# Nanobody substitutions against a putative bacterial flavin-nucleotide-binding protein

Target: MTVGLLTPEVAAEIDSAVLCWMATSDDAGRPSVSPKEMFLVYDAERLLIAEIASPRSMRNVRQNAQVCVSVLDIFLQRGHKMEGTCRIVSPEDADFEELSAPLQEMAGSFEVRHVFELTVTRLTPILAPSYVKHPERTEAYFRENAYQAYGVRPVDGQ

Starting nanobody: QVQLVESGGGLVQAGDSLRLSCAASGRLPGARSMGWFRQAPGKERERVASIGWGGGIADYADSVKGRFTISRDNAKRTLYLQMNTLKPEDTAVYYCAARGPLGGYYWGQGTQVTVSS

Folding the sequences together gives this model.
């Protein structure tokens, strides 16, 4: 059963993530997790990830199309896991130009060689326990707590 | 050096429609979404609508739902805002924006929309 689709709220969360983490495995079940920087929500069902130089991810998806992609906001300590079936879209496929164009815009001078098209069939929240135990806490609370924990501040004039 | 340039603003009567356009002068590396914001005199800038870079998911402020439609033509790198059934309270400077991770924005210069009763 499909649990949730990429709603506007989830899409905004994904749009705010610097990296997604693409988990793949080979036909023997050997896992690999790669960070990807160039990705976007294409519609309510699909996440697209640019393939620029990802030989292990390519090899694994060819052997096993089941993929999990996660995003996380480290300041708010929340995100989502997206599970589903990944298709490799190659330049000879009829839809390559359509699917790669927005990724190529994002990638600038780097060539998008293929597109990983993830059809999301399961969406699972990643939440720090504090969201459950202390629902009254605000985003400002979580950001300030993270700033203190990481020893950082938003950049202001000194 | 990328610029966002809005067009299509103007003076209209209540009930009229307008279509705003926003063109980017080049690629917007790192952008993940685009949107329209507006600022009326004496008020804070507010989000009107946003759309993901892929063009398939839009979100709207409650005050404009059902009246405004955001869309993006990926081939032309152009963002649109179709504004139907305009009301005097829609009067504002409308800004095109693009956003990447961590909330950074590219902003246009703004275009004035004035709706008279």
């Amino acid at each position: 059963m499909t649990v949730g689709l990429l709603t506007p709220e989830v899409a905004a969360e994904i749009d705010s993530a610097v990296l997604c983490w693409m988990a793949t495995s080979d036909d023997a079940g050997r896992p690999s997790v790669s960070p990807k920087e160039m990705f976007l929500v294409y519609d309510a069902e699909r996440l697209l990830i640019a393939e620029i130089a990802s030989p292990r991810s390519m090899r694994n998806v060819r052997q096993n199309a089941q993929v999990c992609v996660s995003v996380l906001d480290i300041f708010l300590q929340r995100g989502h896991k997206m599970e589903g079936t990944c298709r490799i879209v190659s330049p000879e496929d009829a839809d390559f130009e359509e699917l790669s164009a927005p990724l190529q815009e994002m990638a600038g001078s780097f060539e998008v060689r293929h597109v990983f098209e993830l059809t999301v069939t399961r969406l699972t929240p990643i939440l720090a326990p504090s969201y459950v135990k202390h629902p009254e806490r605000t985003e400002a609370y979580f950001r300030e707590n993270a700033y203190q924990a990481y020893g950082v501040r938003p950049v202001d004039g000194q | 050096q990328v610029q966002l340039v809005e067009s299509g603003g103007g003076l209209v009567q209540a009930g009229d429609s307008l279509r705003l356009s926003c063109a980017a002068s080049g690629r917007l590396p790192g952008a993940r979404s685009m949107g329209w914001f507006r600022q009326a005199p004496g008020k804070e800038r507010e989000r009107v609508a946003s759309i993901g870079w892929g063009g398939g998911i839009a979100d709207y402020a409650d005050s404009v739902k059902g009246r405004f439609t955001i869309s993006r033509d990926n081939a032309k790198r152009t963002l649109y805002l179709q504004m139907n059934t305009l009301k005097p309270e829609d009067t504002a400077v409308y800004y095109c924006a693009a956003r990447g991770p961590l909330g950074g924005y590219y902003w246009g210069q703004g275009t004035q929309v004035t709706v008279s009763s």

The target site includes a helix and loop spanning Pro8 to Val18, Glu37 and the adjoining strand from Phe39 to Asp43, and a helical stretch from Pro102 to Met106.

All structures and binding outcomes here are computed, not measured. Numbering is sequential along each chain and follows no antibody scheme. Every substitution is in the nanobody, and each variant is built from and compared with the incumbent, the best design so far.

## 1. Gly56

CDR2's Gly56 forms a backbone-to-backbone hydrogen bond with target Tyr42. What does changing glycine 56 to isoleucine do?

Result: It is predicted to be strongly deleterious, and no reliable pose emerges. A branched side chain may hinder the close backbone approach.

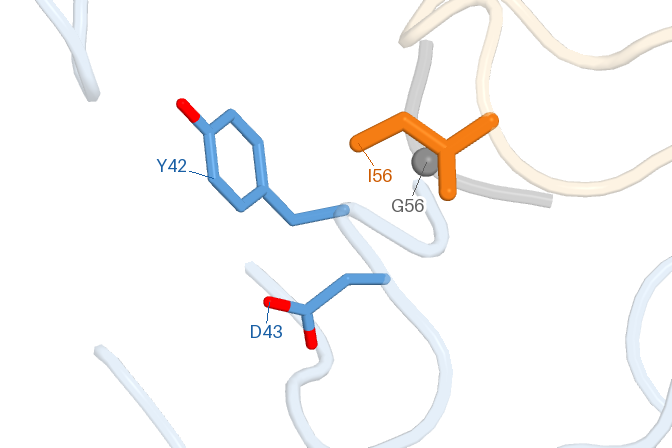
Glycine 56 to isoleucine near target Tyr42 and Asp43, with the old side chain gray, the new one orange and target residues blue. Dashes in these pictures mark polar contacts in a single prediction; the text follows the consensus of the predictions, so the two can differ.

## 2. Pro29

In CDR1, Pro29 only grazes target Glu105 and Met106. How does proline 29 to tyrosine fare?

Result: The variant is expected to be a much weaker binder, with uncertain placement. Proline's rigid ring may help shape the loop.

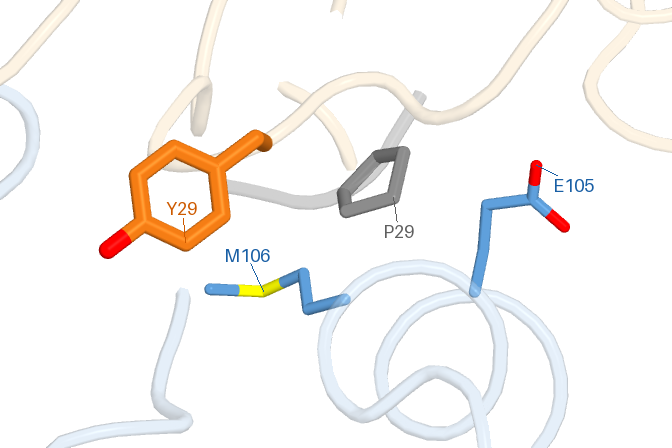
Proline 29 to tyrosine near target Glu105 and Met106.

## 3. Arg32

CDR1's Arg32 hydrogen-bonds to the target backbone at Asp15, Ala17, Val18 and Glu37, and rests against Asp15, Phe39 and Met106. What follows from arginine 32 to valine?

Result: This is predicted to be strongly deleterious, leaving no dependable pose. Short, nonpolar valine presumably cannot replace arginine's reach or hydrogen-bond donors.

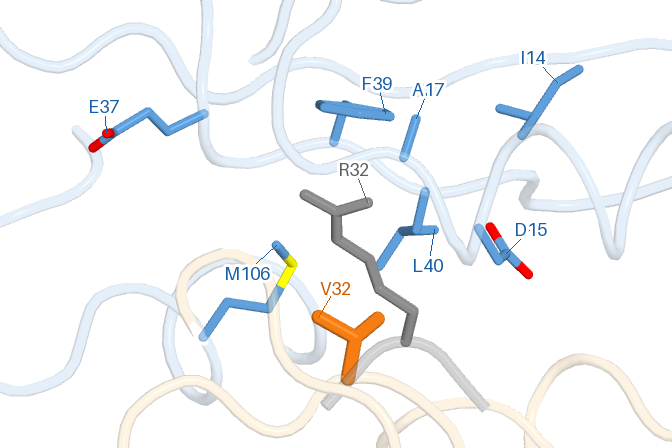
Arginine 32 to valine amid target Asp15, Ala17, Glu37, Phe39 and Met106.

## 4. Leu102

CDR3's Leu102 lies against target Val18. What is the effect of leucine 102 to glutamate?

Result: A weaker binder is expected. Glutamate makes no lasting target contact, probably because its charge suits valine's nonpolar surface poorly.

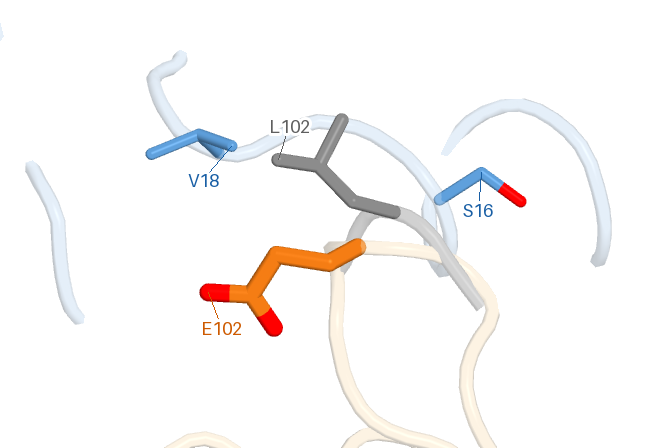
Leucine 102 to glutamate near target Ser16 and Val18.

## 5. Pro29 and Ser33

In CDR1, Pro29 brushes target Glu105 and Met106, and Ser33 brushes target Asp15. How do proline 29 to isoleucine and serine 33 to alanine fare together?

Result: The pair is predicted to be strongly deleterious, with no trustworthy pose. Losing proline again is a plausible cause, but neither substitution is isolated.

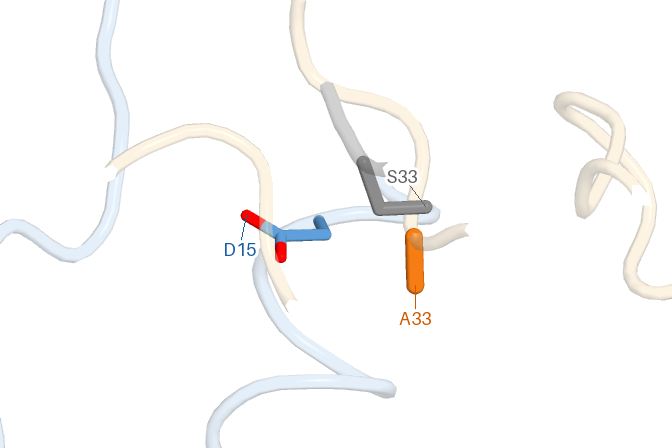
Serine 33 to alanine near target Asp15.

## 6. Leu28

CDR1's Leu28 makes marginal contact with target Glu105. What does leucine 28 to asparagine do?

Result: The variant is expected to be a far weaker binder and cannot be placed reliably. So faint a contact explains little; leucine may support the loop itself.

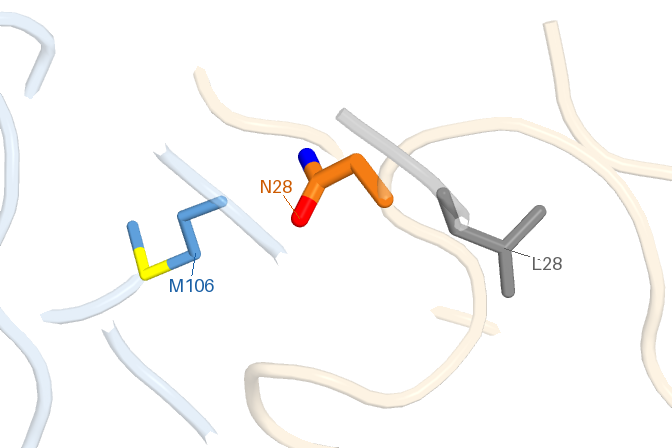
Leucine 28 to asparagine near target Met106.

## 7. Arg27

CDR1's Arg27 lies against target Gln104 and Glu105 and hydrogen-bonds to the Gly108 backbone. What about arginine 27 to histidine?

Result: The substitution is predicted to be neutral and is not kept. Histidine only skims target residues 105 to 108, while nanobody Leu102 gains a backbone hydrogen bond with target Ser16, possibly compensating.

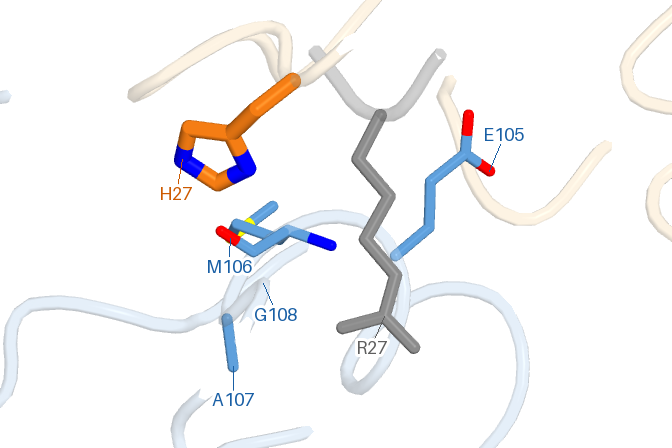
Arginine 27 to histidine near target Glu105 to Gly108, with the old binder laid onto the new pose.

## 8. Gly104

CDR3's Gly104 has no lasting target contact. How does glycine 104 to arginine fare?

Result: It is predicted to be beneficial, giving a new incumbent. Arg104 also stays clear of the target, but nanobody Arg99 gains hydrogen bonds to target Ala12 and Ser16, and Leu102 a backbone bond to Ser16. Nanobody Arg32 loses its bond to target Val18, and Pro101 its contact with Ala17. The gain seems indirect, perhaps through loop shape or attraction to the acidic site.

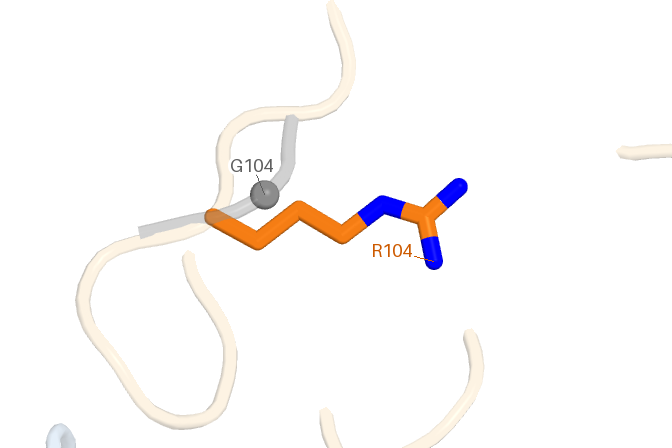
Glycine 104 to arginine, with no target residue close enough to draw.

## 9. Gly56

Nanobody Gly56 still pairs with the backbone of target Tyr42. What does glycine 56 to isoleucine do in this incumbent?

Result: A much weaker binder is expected. Isoleucine meets target Asp43, but the Tyr42 bond disappears. Nanobody Ile57 also loses target Leu6 and Val41, and Trp53 loses Glu105, suggesting that the added bulk displaces CDR2.

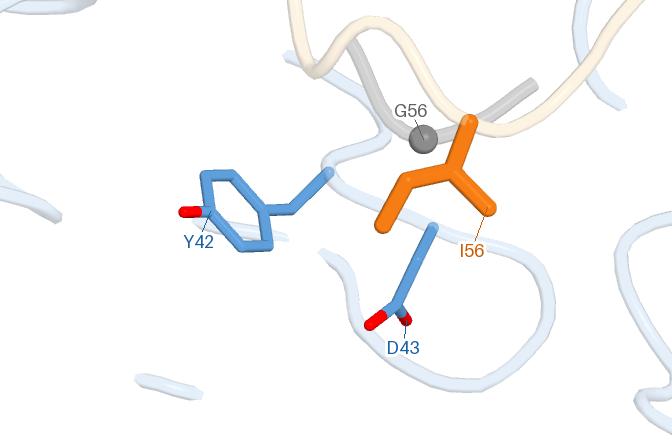
Glycine 56 to isoleucine beside target Tyr42 and Asp43.

## 10. Trp53

CDR2's Trp53 sits against target Leu40, Pro102 and Glu105. What follows from tryptophan 53 to leucine?

Result: The variant is expected to be a stronger binder and becomes the incumbent. Leucine retains only Glu105, and nanobody Arg99 loses its bond to target Ala12. However, nanobody Arg27 regains its contacts with target Gln104, Glu105 and Gly108, so the smaller side chain may let CDR1 settle better.

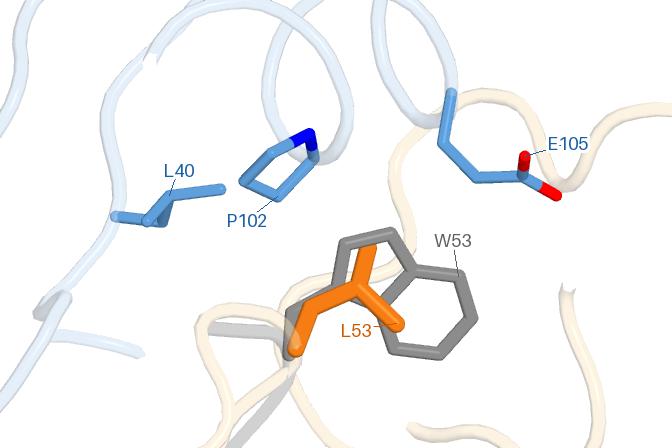
Tryptophan 53 to leucine near target Leu40, Pro102 and Glu105.

## 11. Ala31 and Pro101

CDR1's Ala31 grazes target Met106, and CDR3's Pro101 rests on target Val18. How do alanine 31 to valine and proline 101 to lysine fare?

Result: Together they are predicted to be neutral, so the incumbent stays. Valine still grazes Met106, while lysine keeps Val18 and adds a salt bridge with target Glu37. Nanobody Leu28 loses a backbone hydrogen bond to target Glu105, perhaps offsetting that gain.

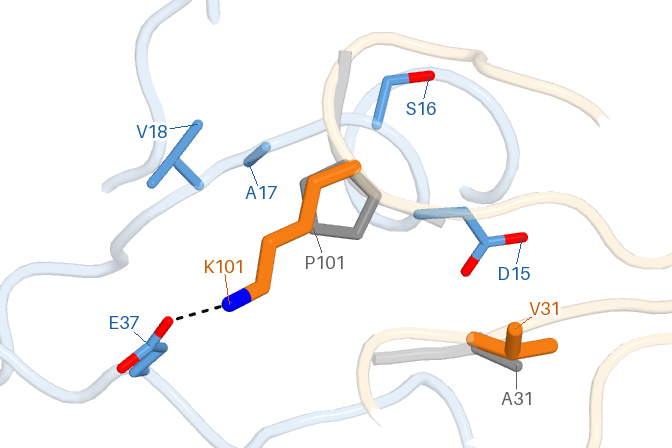
Proline 101 to lysine, made with alanine 31 to valine, near target Val18 and Glu37.

## 12. Ser33 and Gly56

Nanobody Ser33 lightly touches target Asp15, and Gly56 bonds to target Tyr42. What do serine 33 to tyrosine and glycine 56 to lysine do?

Result: The combination is predicted to be strongly deleterious. Tyrosine lies against Asp15 and lysine against Tyr42 and Asp43, but the backbone bond vanishes, as do nanobody Arg27's contacts. Crowding at position 56 would fit earlier variants, though tyrosine may contribute.

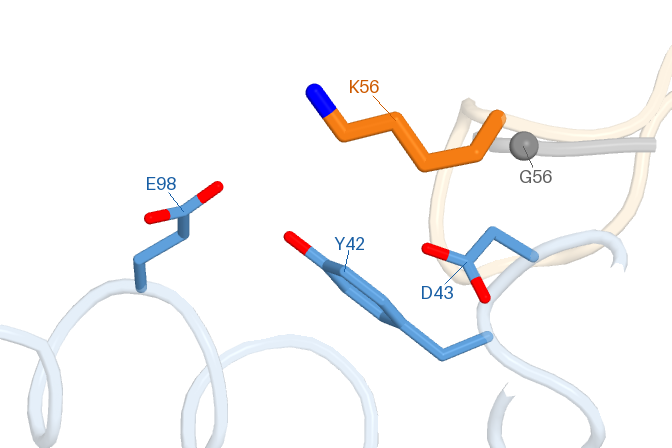
Glycine 56 to lysine near target Tyr42, Asp43 and Glu98.

## 13. Pro101

Nanobody Pro101 contacts target Val18. What is the effect of proline 101 to aspartate?

Result: This variant is expected to be a weaker binder. Aspartate keeps Val18, while nanobody Leu53 loses target Glu105. Repulsion from target Asp15 and Glu37 is plausible, since the variant carrying lysine here held level.

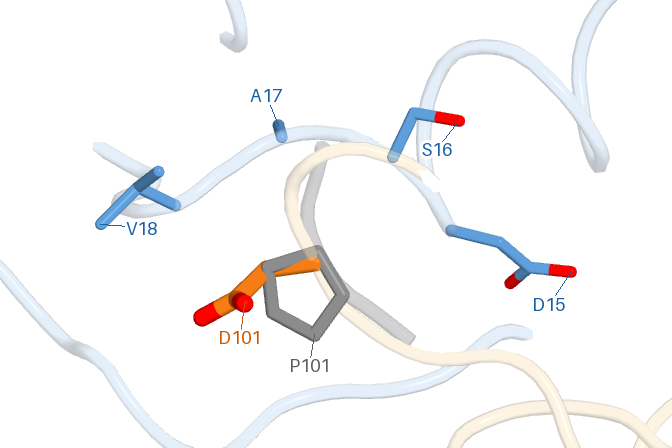
Proline 101 to aspartate near target Asp15 to Val18.

## 14. Gly56 and Pro101

Nanobody Gly56 bonds to target Tyr42, and Pro101 meets target Val18. What about glycine 56 to aspartate with proline 101 to arginine?

Result: The pair is predicted to be strongly deleterious, and no reliable pose is found. Earlier variants cast suspicion on position 56, but arginine's share is unknown.

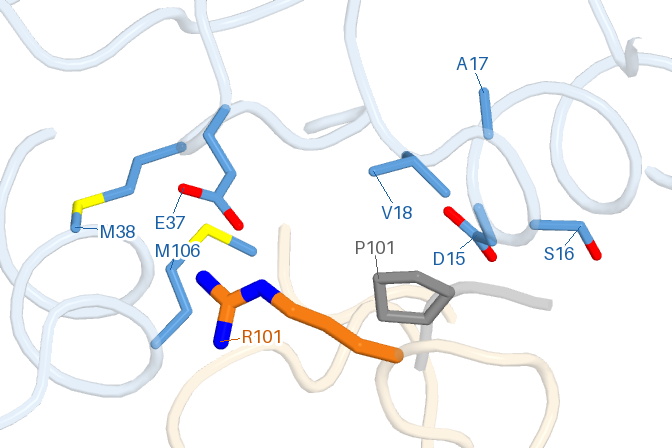
Proline 101 to arginine near target Asp15, Val18 and Glu37, with the variant laid onto the earlier design's pose.

## 15. Gly100

CDR3's Gly100 skims target Asp15 and Ser16. How does glycine 100 to leucine fare?

Result: It is predicted to be neutral and is not adopted. Leucine only brushes Asp15. Nanobody Ser33 gains a hydrogen bond to that residue and Arg32 contacts target Leu40, but Leu28 and Leu53 lose target Glu105, an apparently even trade.

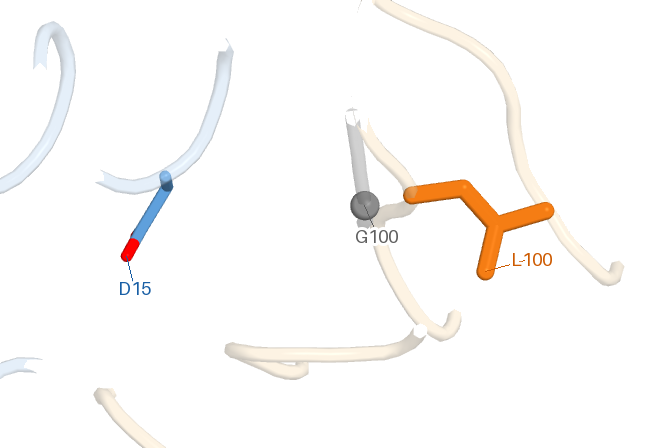
Glycine 100 to leucine near target Asp15.

## 16. Ala58 and Tyr105

CDR2's Ala58 grazes target Pro8, and CDR3's Tyr105 has no lasting target contact. What do alanine 58 to threonine and tyrosine 105 to lysine do?

Result: A stronger binder is expected, and both substitutions enter the incumbent. Neither adds a contact of its own. Nanobody Arg32 gains target Leu40, while Leu28 and Leu53 lose target Glu105, as in the preceding neutral variant, so contacts do not explain the improvement. Added positive charge may help.

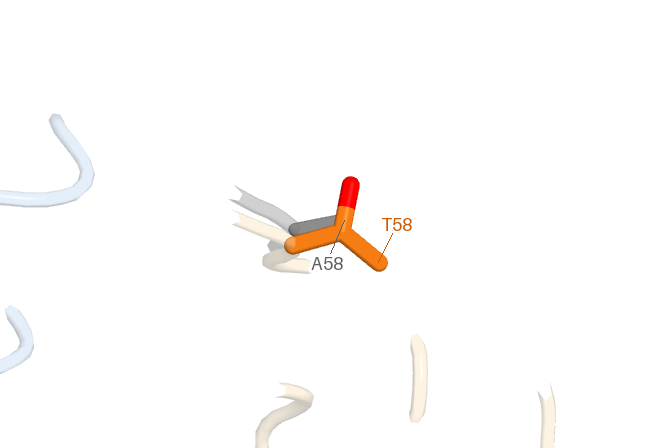
Alanine 58 to threonine, with no target residue close enough to draw.

## 17. Gly54 and Lys105

CDR2's Gly54 lightly touches target Leu40, Val41, Tyr42 and Pro102, while CDR3's Lys105 makes no lasting contact. What follows from glycine 54 to serine with lysine 105 to tyrosine?

Result: The pair is predicted to be deleterious, and the incumbent stays. Serine hydrogen-bonds to the Val41 and Tyr42 backbone and presses against Tyr42 and Pro102, Tyr105 remains clear of the target, and nanobody Leu102 gains target Phe75. Lost charge or strain in CDR2 could outweigh these contacts.

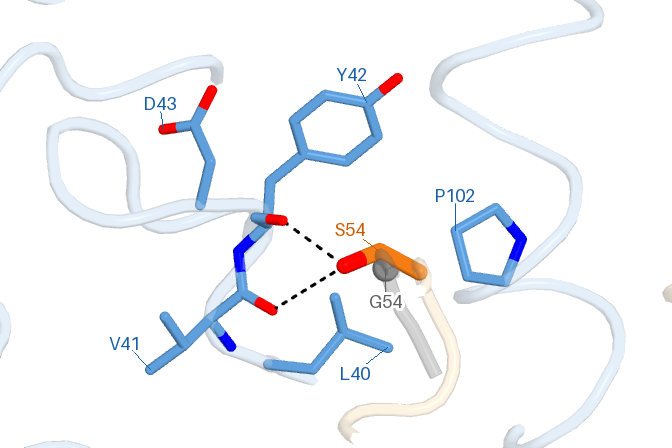
Glycine 54 to serine near target Leu40 to Asp43 and Pro102.

## What the target wants

The best design is variant 16, carrying Leu53, Thr58, Arg104 and Lys105. It has a confidently modelled interface and is expected to be a much stronger binder than the starting nanobody.

Final nanobody: QVQLVESGGGLVQAGDSLRLSCAASGRLPGARSMGWFRQAPGKERERVASIGLGGGITDYADSVKGRFTISRDNAKRTLYLQMNTLKPEDTAVYYCAARGPLGRKYWGQGTQVTVSS

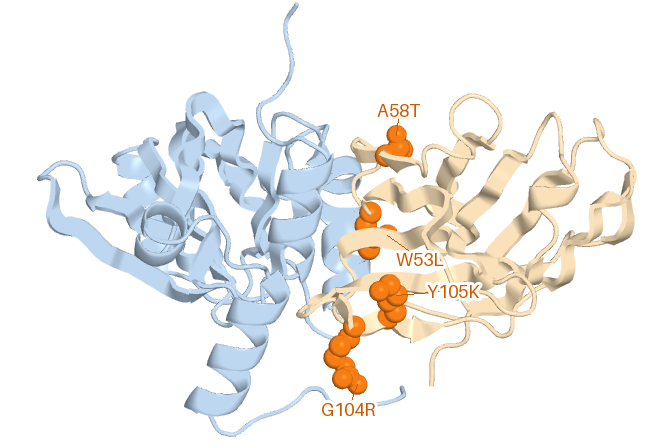
The final complex, target pale blue and binder pale orange, with side chains that differ from the start as orange spheres.

In CDR1, the predictions favor Arg32, whose long side chain hydrogen-bonds to the target backbone around Asp15 and Glu37. They also favor keeping Leu28 and Pro29, probably for loop shape. Position 27 accepts arginine or histidine, and framework Arg77 forms a salt bridge with target Glu105.

In CDR2, they favor glycine at 56 for backbone pairing with target Tyr42, and leucine over tryptophan at 53. Nonpolar Ile57 covers target Pro8, Ala11 and Val41.

In CDR3, they favor nonpolar Leu102 against target Val18, with Arg99 bonding to target Ser16. Positive charge just outside the interface, at nanobody position 104 and possibly 105, also appears helpful.

They disfavor replacing Gly56, shortening Arg32 to valine, and placing acidic side chains at nanobody positions 101 or 102. Extra contacts alone do not ensure stronger predicted binding.